The binder in this design run covers a patch of a VOC domain-containing protein from Actinomycetes, where β-strands bearing several acidic side chains are bordered by loops rich in proline and glycine. The surface mixes charged groups, exposed backbone and a few aromatic rings.

The target sequence is: MATRIVQIAMNAQDEVALGSFWEQALGWESSSEGPGVVNLEPAGLPYPDPAALFVDVLRVPEPATGRTRVRVHLATASDGHRAELVARLKDLGATPADRRGPEDAPGTALADPEGNEFRVLEPRELYRDTGPMAAVVLDCADPRAMARFWGEATDWTVYEATDGHALLRSPEKVGPFLEFVRSAEAKTVKNRTHLDLRPYPGDDQAAEVDRLRTLGATDVDLGQGDAPWTVLADPEGNEFCVLTPG

The starting design is a 65-residue minibinder: MKNYRVEYVEVGGKRVPVYFWWSERRGPVPFIDYRVGDFTPDERRELEARARALFREFRAWLEAQ

The predicted pose of the binder on its target:
């Protein structure tokens, strides 16, 4: 029994503005199911679909604080595409992110209108067929351990697991990657972006949550109360949600 | 918008809308519209407690459908 990674959730003080920004960044469609949410999805795909991690932008009253640990990397098809995309995103409110990872960190680092760091990557064969979201990237202390946890927690396949880097992708071998990059920086605040897991139709959500606990996930109370989703943290404290099956 | 409800909660002299709705992605969701004003920590705790009680009523209503 294993679950799917179906989407990410981005917290924002202004979900409309941030949703509009990421709609343009991804070239996707936006809609709103209700107050305080903007839903982003690629045209022509049903939800969920292994070819994409869909995006919800959720209004919260608090501003972003601390360093961005969970971030999006955007894929590009050519140097011209990358230059055009970077210029367009700056016109839409992106700012240069002056923080650098390792000296040879790929791509152009930017911050979105809420201050969250993301990158626009140079064209790379690895990301040729991911769609516009190349990866969701997490800083962590132990990429090998993170690959084991997430590879056992989900049906995603481990492509790479080294001391410095780990790489996972859906079992269908489509869509974006989940990447872990070793960092000395400890997690000190709640992540503004988190993964959402959805058990397969017919699976038991409570049983999946119990299984995740045996793998090392821990319970998190963010005030969700009687909500139908469960909030957990991975072994390095990254928050994630387990939604209802479907 | 199906299975939608708004309740107003008075706290700190302000009439605060609290929304309850059904998300295709998340199921039933409560949402407090804090933009109507500034609130002290005690006022926020009161809002959150009252919103939780109303959300339980909304969920019970949904289940009775």
């Amino acid at each position: 029994m294993a679950t799917r990674i179906v989407q990410i959730a981005m917290n924002a003080q202004d979900e409309v503005a941030l949703g509009s920004f990421w709609e343009q960044a991804l070239g996707w469609e936006s809609s709103s199911e209700g107050p305080g949410v903007v839903n982003l999805e690629p045209a022509g795909l049903p939800y969920p679909d292994p070819a994409a991690l869909f995006v919800d932008v959720l209004r919260v009253p608090e501003p972003a604080t601390g360093r961005t640990r969970v971030r999006v990397h955007l894929a590009t098809a050519s140097d011209g595409h990358r230059a055009e995309l970077v210029a367009r995103l700056k016109d839409l409110g992106a700012t240069p992110a002056d923080r650098r990872g390792p000296e040879d960190a790929p791509g152009t680092a930017l911050a979105d209108p809420e201050g969250n760091e993301f990158r626009v990557l140079e064209p790379r064969e690895l990301y040729r067929d991911t769609g516009p979201m190349a990866a969701v990237v997490l800083d962590c202390a132990d990429p090998r351990a993170m690959a084991r946890f997430w590879g056992e927690a989900t049906d995603w396949t481990v492509y790479e697991a080294t001391d410095g880097h780990a790489l996972l992708r859906s079992p269908e071998k489509v869509g974006p990657f989940l990447e872990f990059v070793r960092s000395a920086e400890a997690k000190t605040v709640k992540n503004r972006t988190h993964l959402d897991l959805r058990p397969y139709p017919g699976d038991d959500q409570a049983a999946e949550v119990d299984r995740l606990r045996t793998l090392g996930a821990t319970d998190v109370d963010l005030g969700q109360g009687d909500a139908p989703w469960t909030v957990l943290a991975d072994p390095e404290g990254n928050e994630f949600c387990v939604l209802t099956p479907g | 918008m199906k299975n939608y409800r708004v309740e107003y909660v008075e706290v700190g002299g302000k009439r605060v809308p609290v929304y309850f709705w059904w998300s295709e992605r998340r199921g039933p969701v409560p949402f407090i519209d804090y933009r109507v004003g500034d609130f002290t920590p005690d006022e926020r705790r009161e809002l959150e407690a009252r919103a939780r009680a109303l959300f339980r009523e909304f969920r019970a209503w949904l289940e009775a459908q």

Every structure and outcome here is predicted, and none rests on a binding measurement.

At the outset, the binder's Y4, Y19, W21 and F31 gather around the target loop running from E33 to G36. Binder R25 and R26 reach the acidic strands, while the binder's helix meets target D226. A script picks the mutations, and each trial is compared with the best design up to that point, called the parent sequence.

Trial 1 makes F55→H in the binder's helix. Once it is introduced, the design becomes a much weaker binder in the prediction. The phenylalanine rests against target D226, whereas the histidine variant cannot be placed reliably on the target. A smaller, more polar ring may support the interface or the binder's own fold less well.

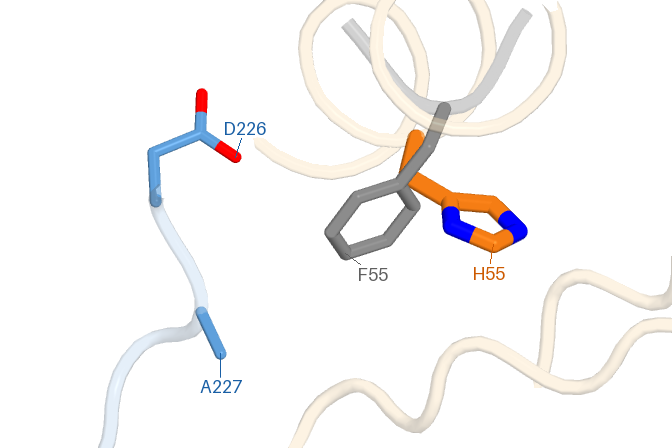
F55→H beside target D226 and A227, with the old side chain in gray, the new one in orange and target residues in blue. Throughout, dashed lines are the polar contacts of just the one model drawn; the text counts only contacts that most of the models share.

Carrying F31→Y in its third strand and R56→H in its helix, the trial 2 design is expected to bind far more weakly than the parent sequence. Binder F31 lies against target P35, G36 and R59, and binder R56 leans on target D226. No dependable bound structure emerges for the variant, so the added hydroxyl, the lost arginine or both could be responsible.

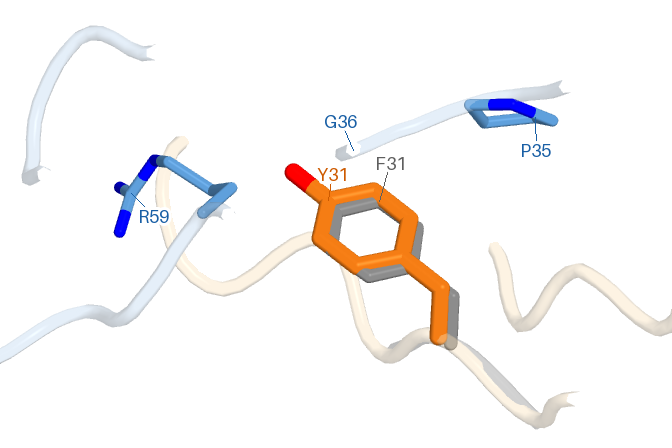
F31→Y with target P35, G36 and R59.

In trial 3, the loop mutations D33→P and V36→A leave the binder's predicted hold on the target tighter. Binder position 33 only grazes target R59 before and after. Where V36 has no lasting contact, A36 forms a backbone-to-backbone hydrogen bond with target P61 and sits against target E62. Binder W21 also gains a hydrogen bond to the backbone of target P35, while binder R35 stops leaning on target R59. A rigid proline and a small alanine may together help the loop settle, and both are carried forward.

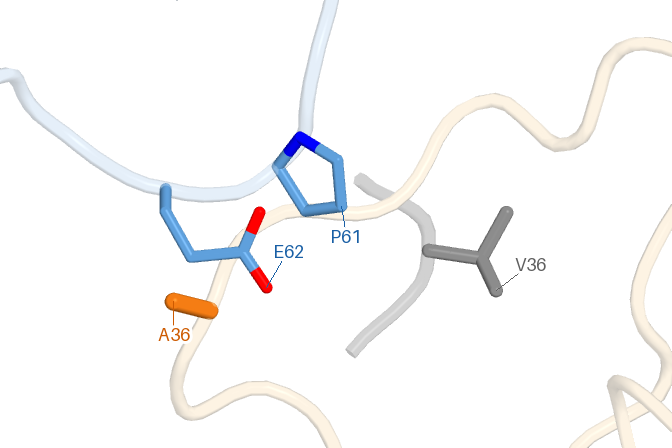
V36→A near target P61 and E62, with the old binder laid onto the new pose.

Trial 4 brings W21→N to the second strand, and modelled binding becomes much weaker. The tryptophan spreads across target E33, G34, P35 and V37. Asparagine keeps the hydrogen bond to the P35 backbone but otherwise touches only G34. New backbone hydrogen bonds elsewhere fail to compensate, suggesting that the broad ring is what counts here.

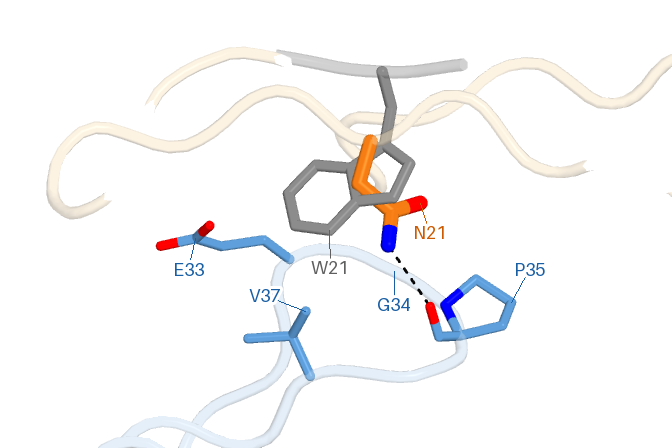
W21→N with target E33, G34, P35 and V37.

With R52→A in its helix, the trial 5 design is predicted to bind about as well as the parent sequence. The arginine touches target G225, and alanine keeps no consistent contact, so that interaction appears dispensable. The mutation is not adopted.

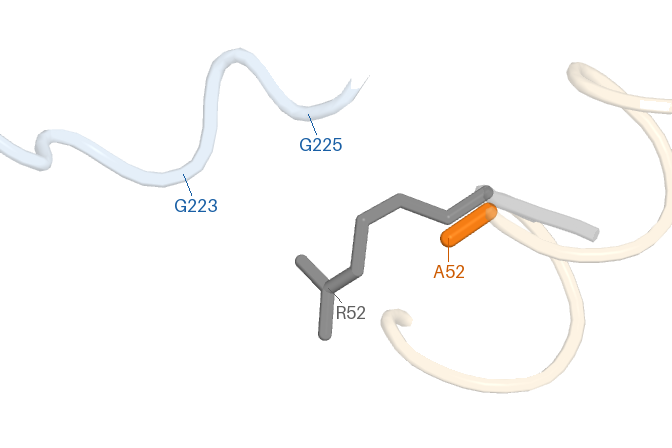
R52→A near target G223 and G225.

Trial 6 pairs V29→E in the third strand with R59→N in the helix, leaving the computed hold far looser. Binder V29 sits against target W229, and binder R59 donates a hydrogen bond to the backbone of target D226. The variant has no trustworthy placement. A charge may be unwelcome beside the tryptophan, or asparagine may be too short, but the effects cannot be separated.

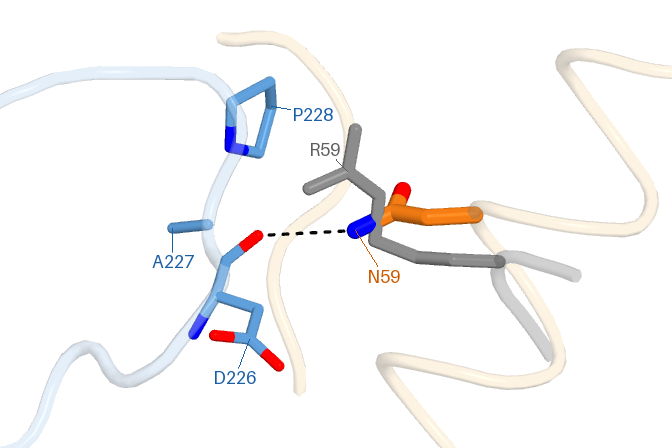
Binder R59→N with target D226, A227 and P228.

Once trial 7 introduces the loop mutations E24→R and R26→E, predicted binding becomes much weaker. Binder R24 gains salt bridges with target E33 and E41. At binder position 26, however, salt bridges to target D56 and D196 give way to a carboxylate close to those same acids. Repulsion there plausibly outweighs the new attraction.

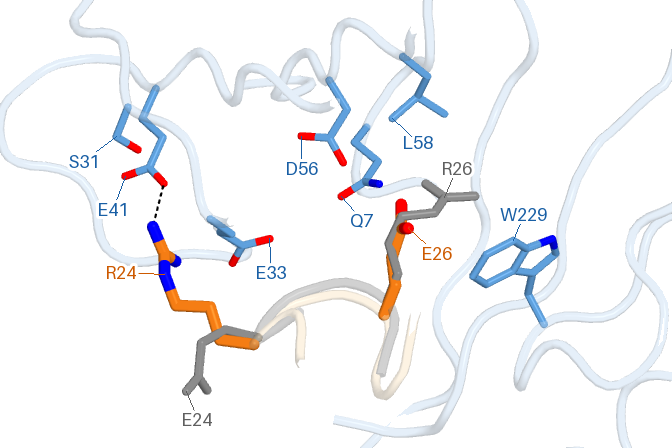
R26→E and E24→R among target residues including E33, E41, D56 and W229.

Carrying Y4→V in the loop near its N-terminus, the trial 8 design is expected to be a stronger binder than the parent sequence. Both side chains touch target P35, and binder M1 picks up a contact with target G34. The smaller residue may let the end of the chain lie closer, though the contacts explain little. V4 joins the parent sequence.

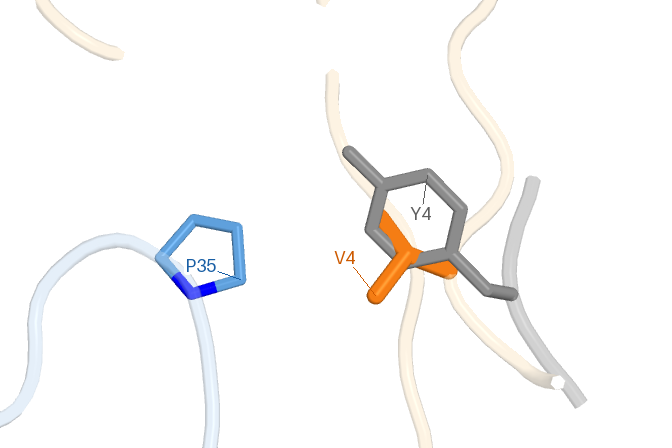
Y4→V beside target P35.

In trial 9, the adjacent loop mutations R25→I and R26→E leave the modelled grip far looser. Binder R25 forms salt bridges with target E41 and D56 and lies along target Y47 and F54, while binder R26 pairs with target D56 and D196. The variant finds no convincing bound position, as might follow from removing both positive charges and facing an acidic surface with another acid.

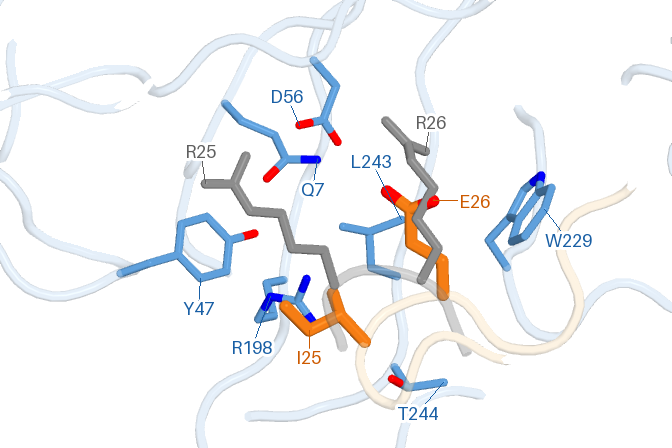
R25→I and R26→E near target Y47, D56, R198 and W229, with the variant laid onto the earlier design's pose.

Trial 10 introduces P33→D and R35→T in the loop after the third strand, and the design becomes a weaker predicted binder. Binder D33 makes a salt bridge with target R59, and T35 removes a positive charge from beside that arginine. Yet binder A36 loses its contacts with target P61 and E62, and binder W21 its hydrogen bond to target P35. Better charge pairing is evidently not enough, although these losses need not be the cause.

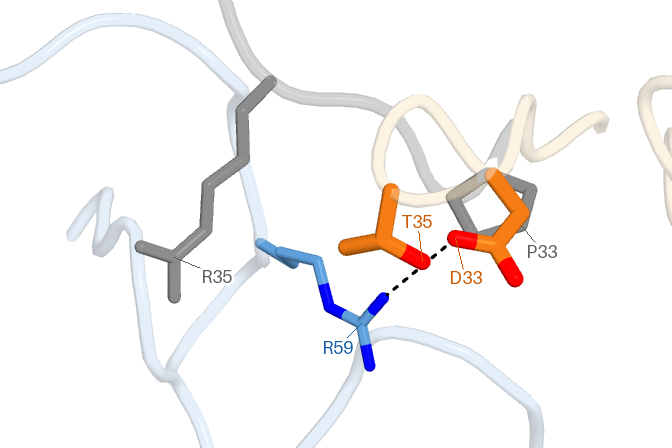
R35→T and P33→D near target R59, with the old binder laid onto the new pose.

With A36→W in that loop and R56→Q in the helix, the trial 11 design is computed to bind more weakly than the parent sequence. Tryptophan keeps the backbone hydrogen bond to target P61 and extends over target P61, E62 and P63. Glutamine gives up the arginine's salt bridge to target D226, and binder R44 loses its own to target E62. The extra surface may not repay the lost charge pairs.

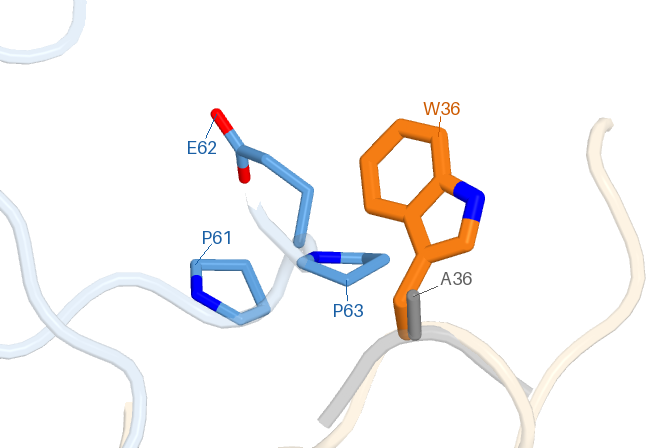
A36→W with target P61, E62 and P63.

S23→K, the second-strand mutation of trial 12, leaves the predicted hold much looser. Serine hydrogen bonds to target E33. Lysine could in principle pair with that glutamate, but the variant yields no reliable complex. Perhaps the site lacks room for a long side chain.

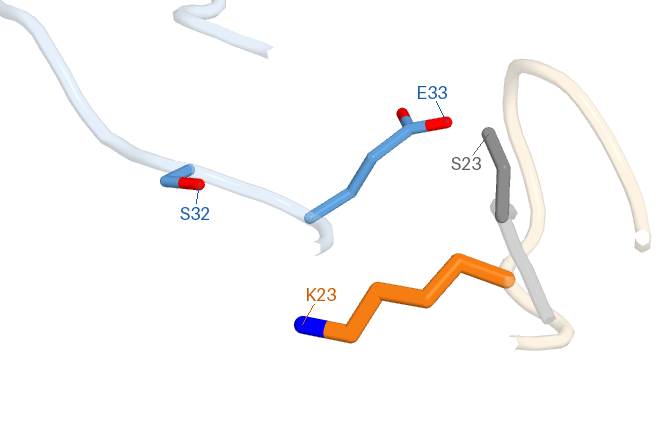
S23→K beside target S32 and E33.

Once trial 13 puts Y19→T in the second strand and P28→I in the third, computed binding becomes far weaker. The tyrosine rests on target P35 and the proline on target P228, whereas their replacements only brush those partners. Binder M1 and V4 also slip off target G34 and P35, despite gains elsewhere. Losing ring-against-ring packing is a plausible cause, with neither mutation singled out.

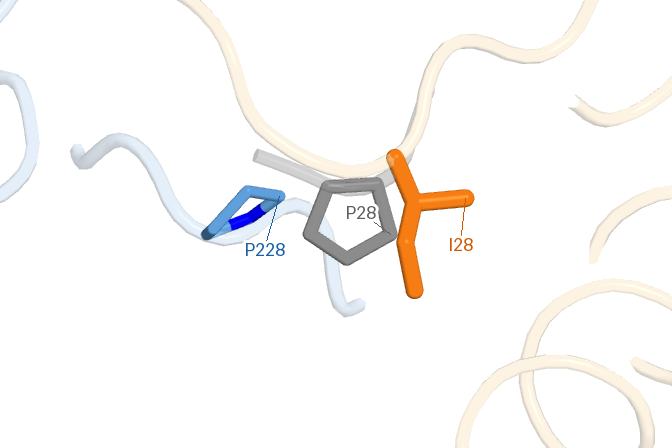
P28→I beside target P228.

Carrying F31→S in the third strand and R35→H in the following loop, the trial 14 design is expected to bind much more weakly than the parent sequence. Serine hydrogen bonds to target R59 and the backbone of target P35, and histidine to target Q13. The phenyl ring's packing against target G36 and R59 is gone, however. Polar contacts must compete with water and may be a poor exchange for it.

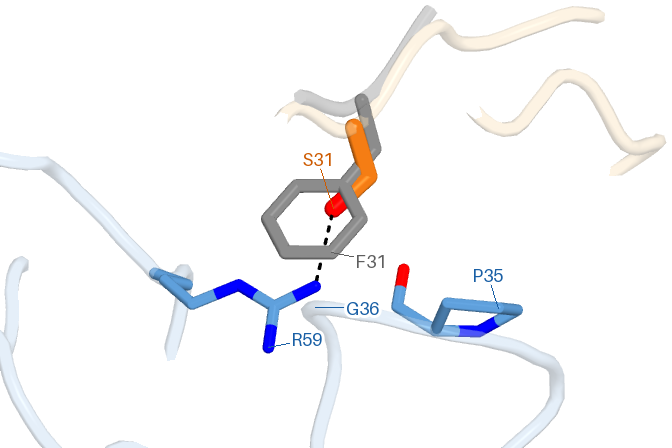
F31→S with target P35, G36 and R59.

In trial 15, the loop mutations V4→L and P33→D leave the modelled hold about as it was. Leucine touches target P35 as valine does. Binder D33 again pairs with target R59, and the same binder A36 and W21 contacts disappear as in trial 10, so their loss is not always costly. This time binder R35 gains contacts with target Q13 and R59, which may compensate. The parent sequence stays unchanged.

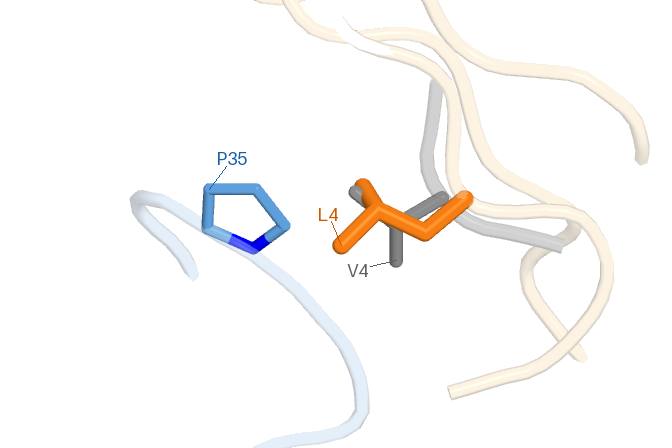
V4→L beside target P35.

Trial 16 introduces W21→H in the second strand and R35→E in a loop, and predicted binding becomes much weaker. Binder E35 turns a repulsion with target R59 into a salt bridge. Histidine still touches target E33 and G34, but loses the tryptophan's contacts with target P35 and V37, hydrogen bond included. Alongside trial 4, this points to a need for the larger ring.

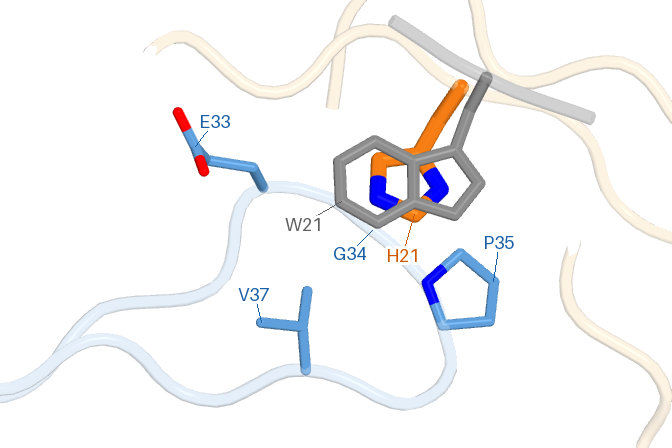
W21→H with target E33, G34, P35 and V37.

Carrying the loop mutations R26→Y and R35→T, the trial 17 design is predicted to be a stronger binder than the parent sequence. Tyrosine gives up the salt bridges to target D56 and D196, but hydrogen bonds to target Q7 and D56 and nestles against target D56, W229 and L243. Threonine removes the like charge beside target R59, and binder A36 adds packing against target P61. Since R35→T also appears in the setback of trial 10, the tyrosine is a tempting explanation, but neither mutation is tested alone. Both are kept.

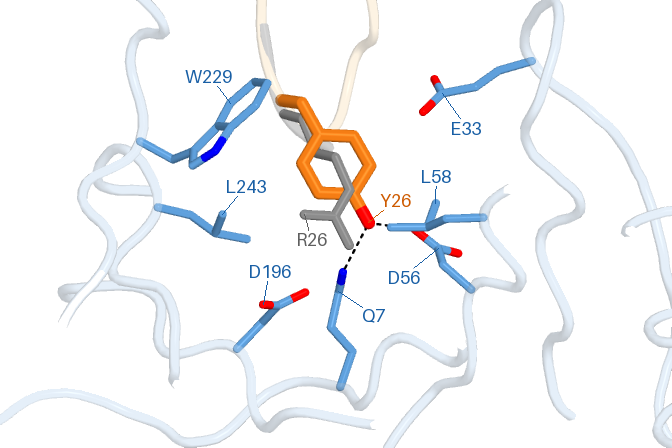
R26→Y among target residues including Q7, D56, D196, W229 and L243.

That design is the best of the run. It combines Y4→V, R26→Y, D33→P, R35→T and V36→A, has a confidently modelled interface, and is predicted to bind far better than the starting design.

Its sequence is: MKNVRVEYVEVGGKRVPVYFWWSERYGPVPFIPYTAGDFTPDERRELEARARALFREFRAWLEAQ

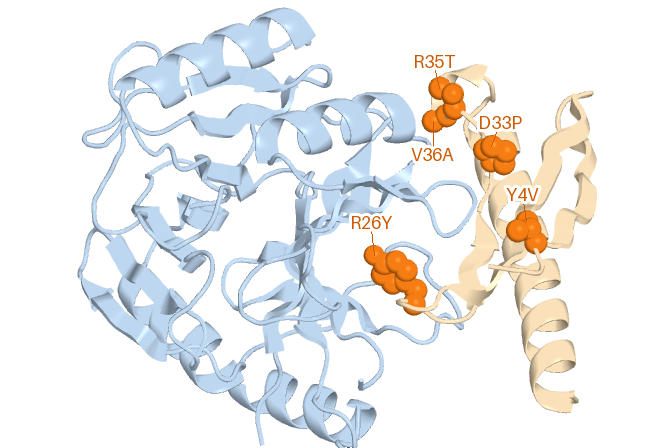
The final complex, with the target in pale blue, the binder in pale orange and side chains that differ from the start as orange spheres.

The predictions favor a binder that covers the target loop around P35 with aromatic rings. The evidence is clearest for binder W21, while the support for Y19 and F31 comes from paired mutations. Nearby, binder position 4 does better with valine than tyrosine, and position 23 much better with a small serine than with lysine.

Over the target's acidic strands, the favored combination is a positive R25 and a Y26 that both packs and hydrogen bonds. By target R59 and P61, it is a binder loop with rigid P33, neutral T35 and small A36. Paired mutations also suggest retaining the binder's nonpolar P28 and V29 near target P228 and W229, and its helix arginines R56 and R59 near target D226, where binder F55 is much preferred to histidine.

The changes to avoid, by these predictions, are placing an acid opposite target D56 and D196, and trading the binder's broad aromatic contacts for smaller polar side chains, even when new hydrogen bonds or salt bridges come with the exchange.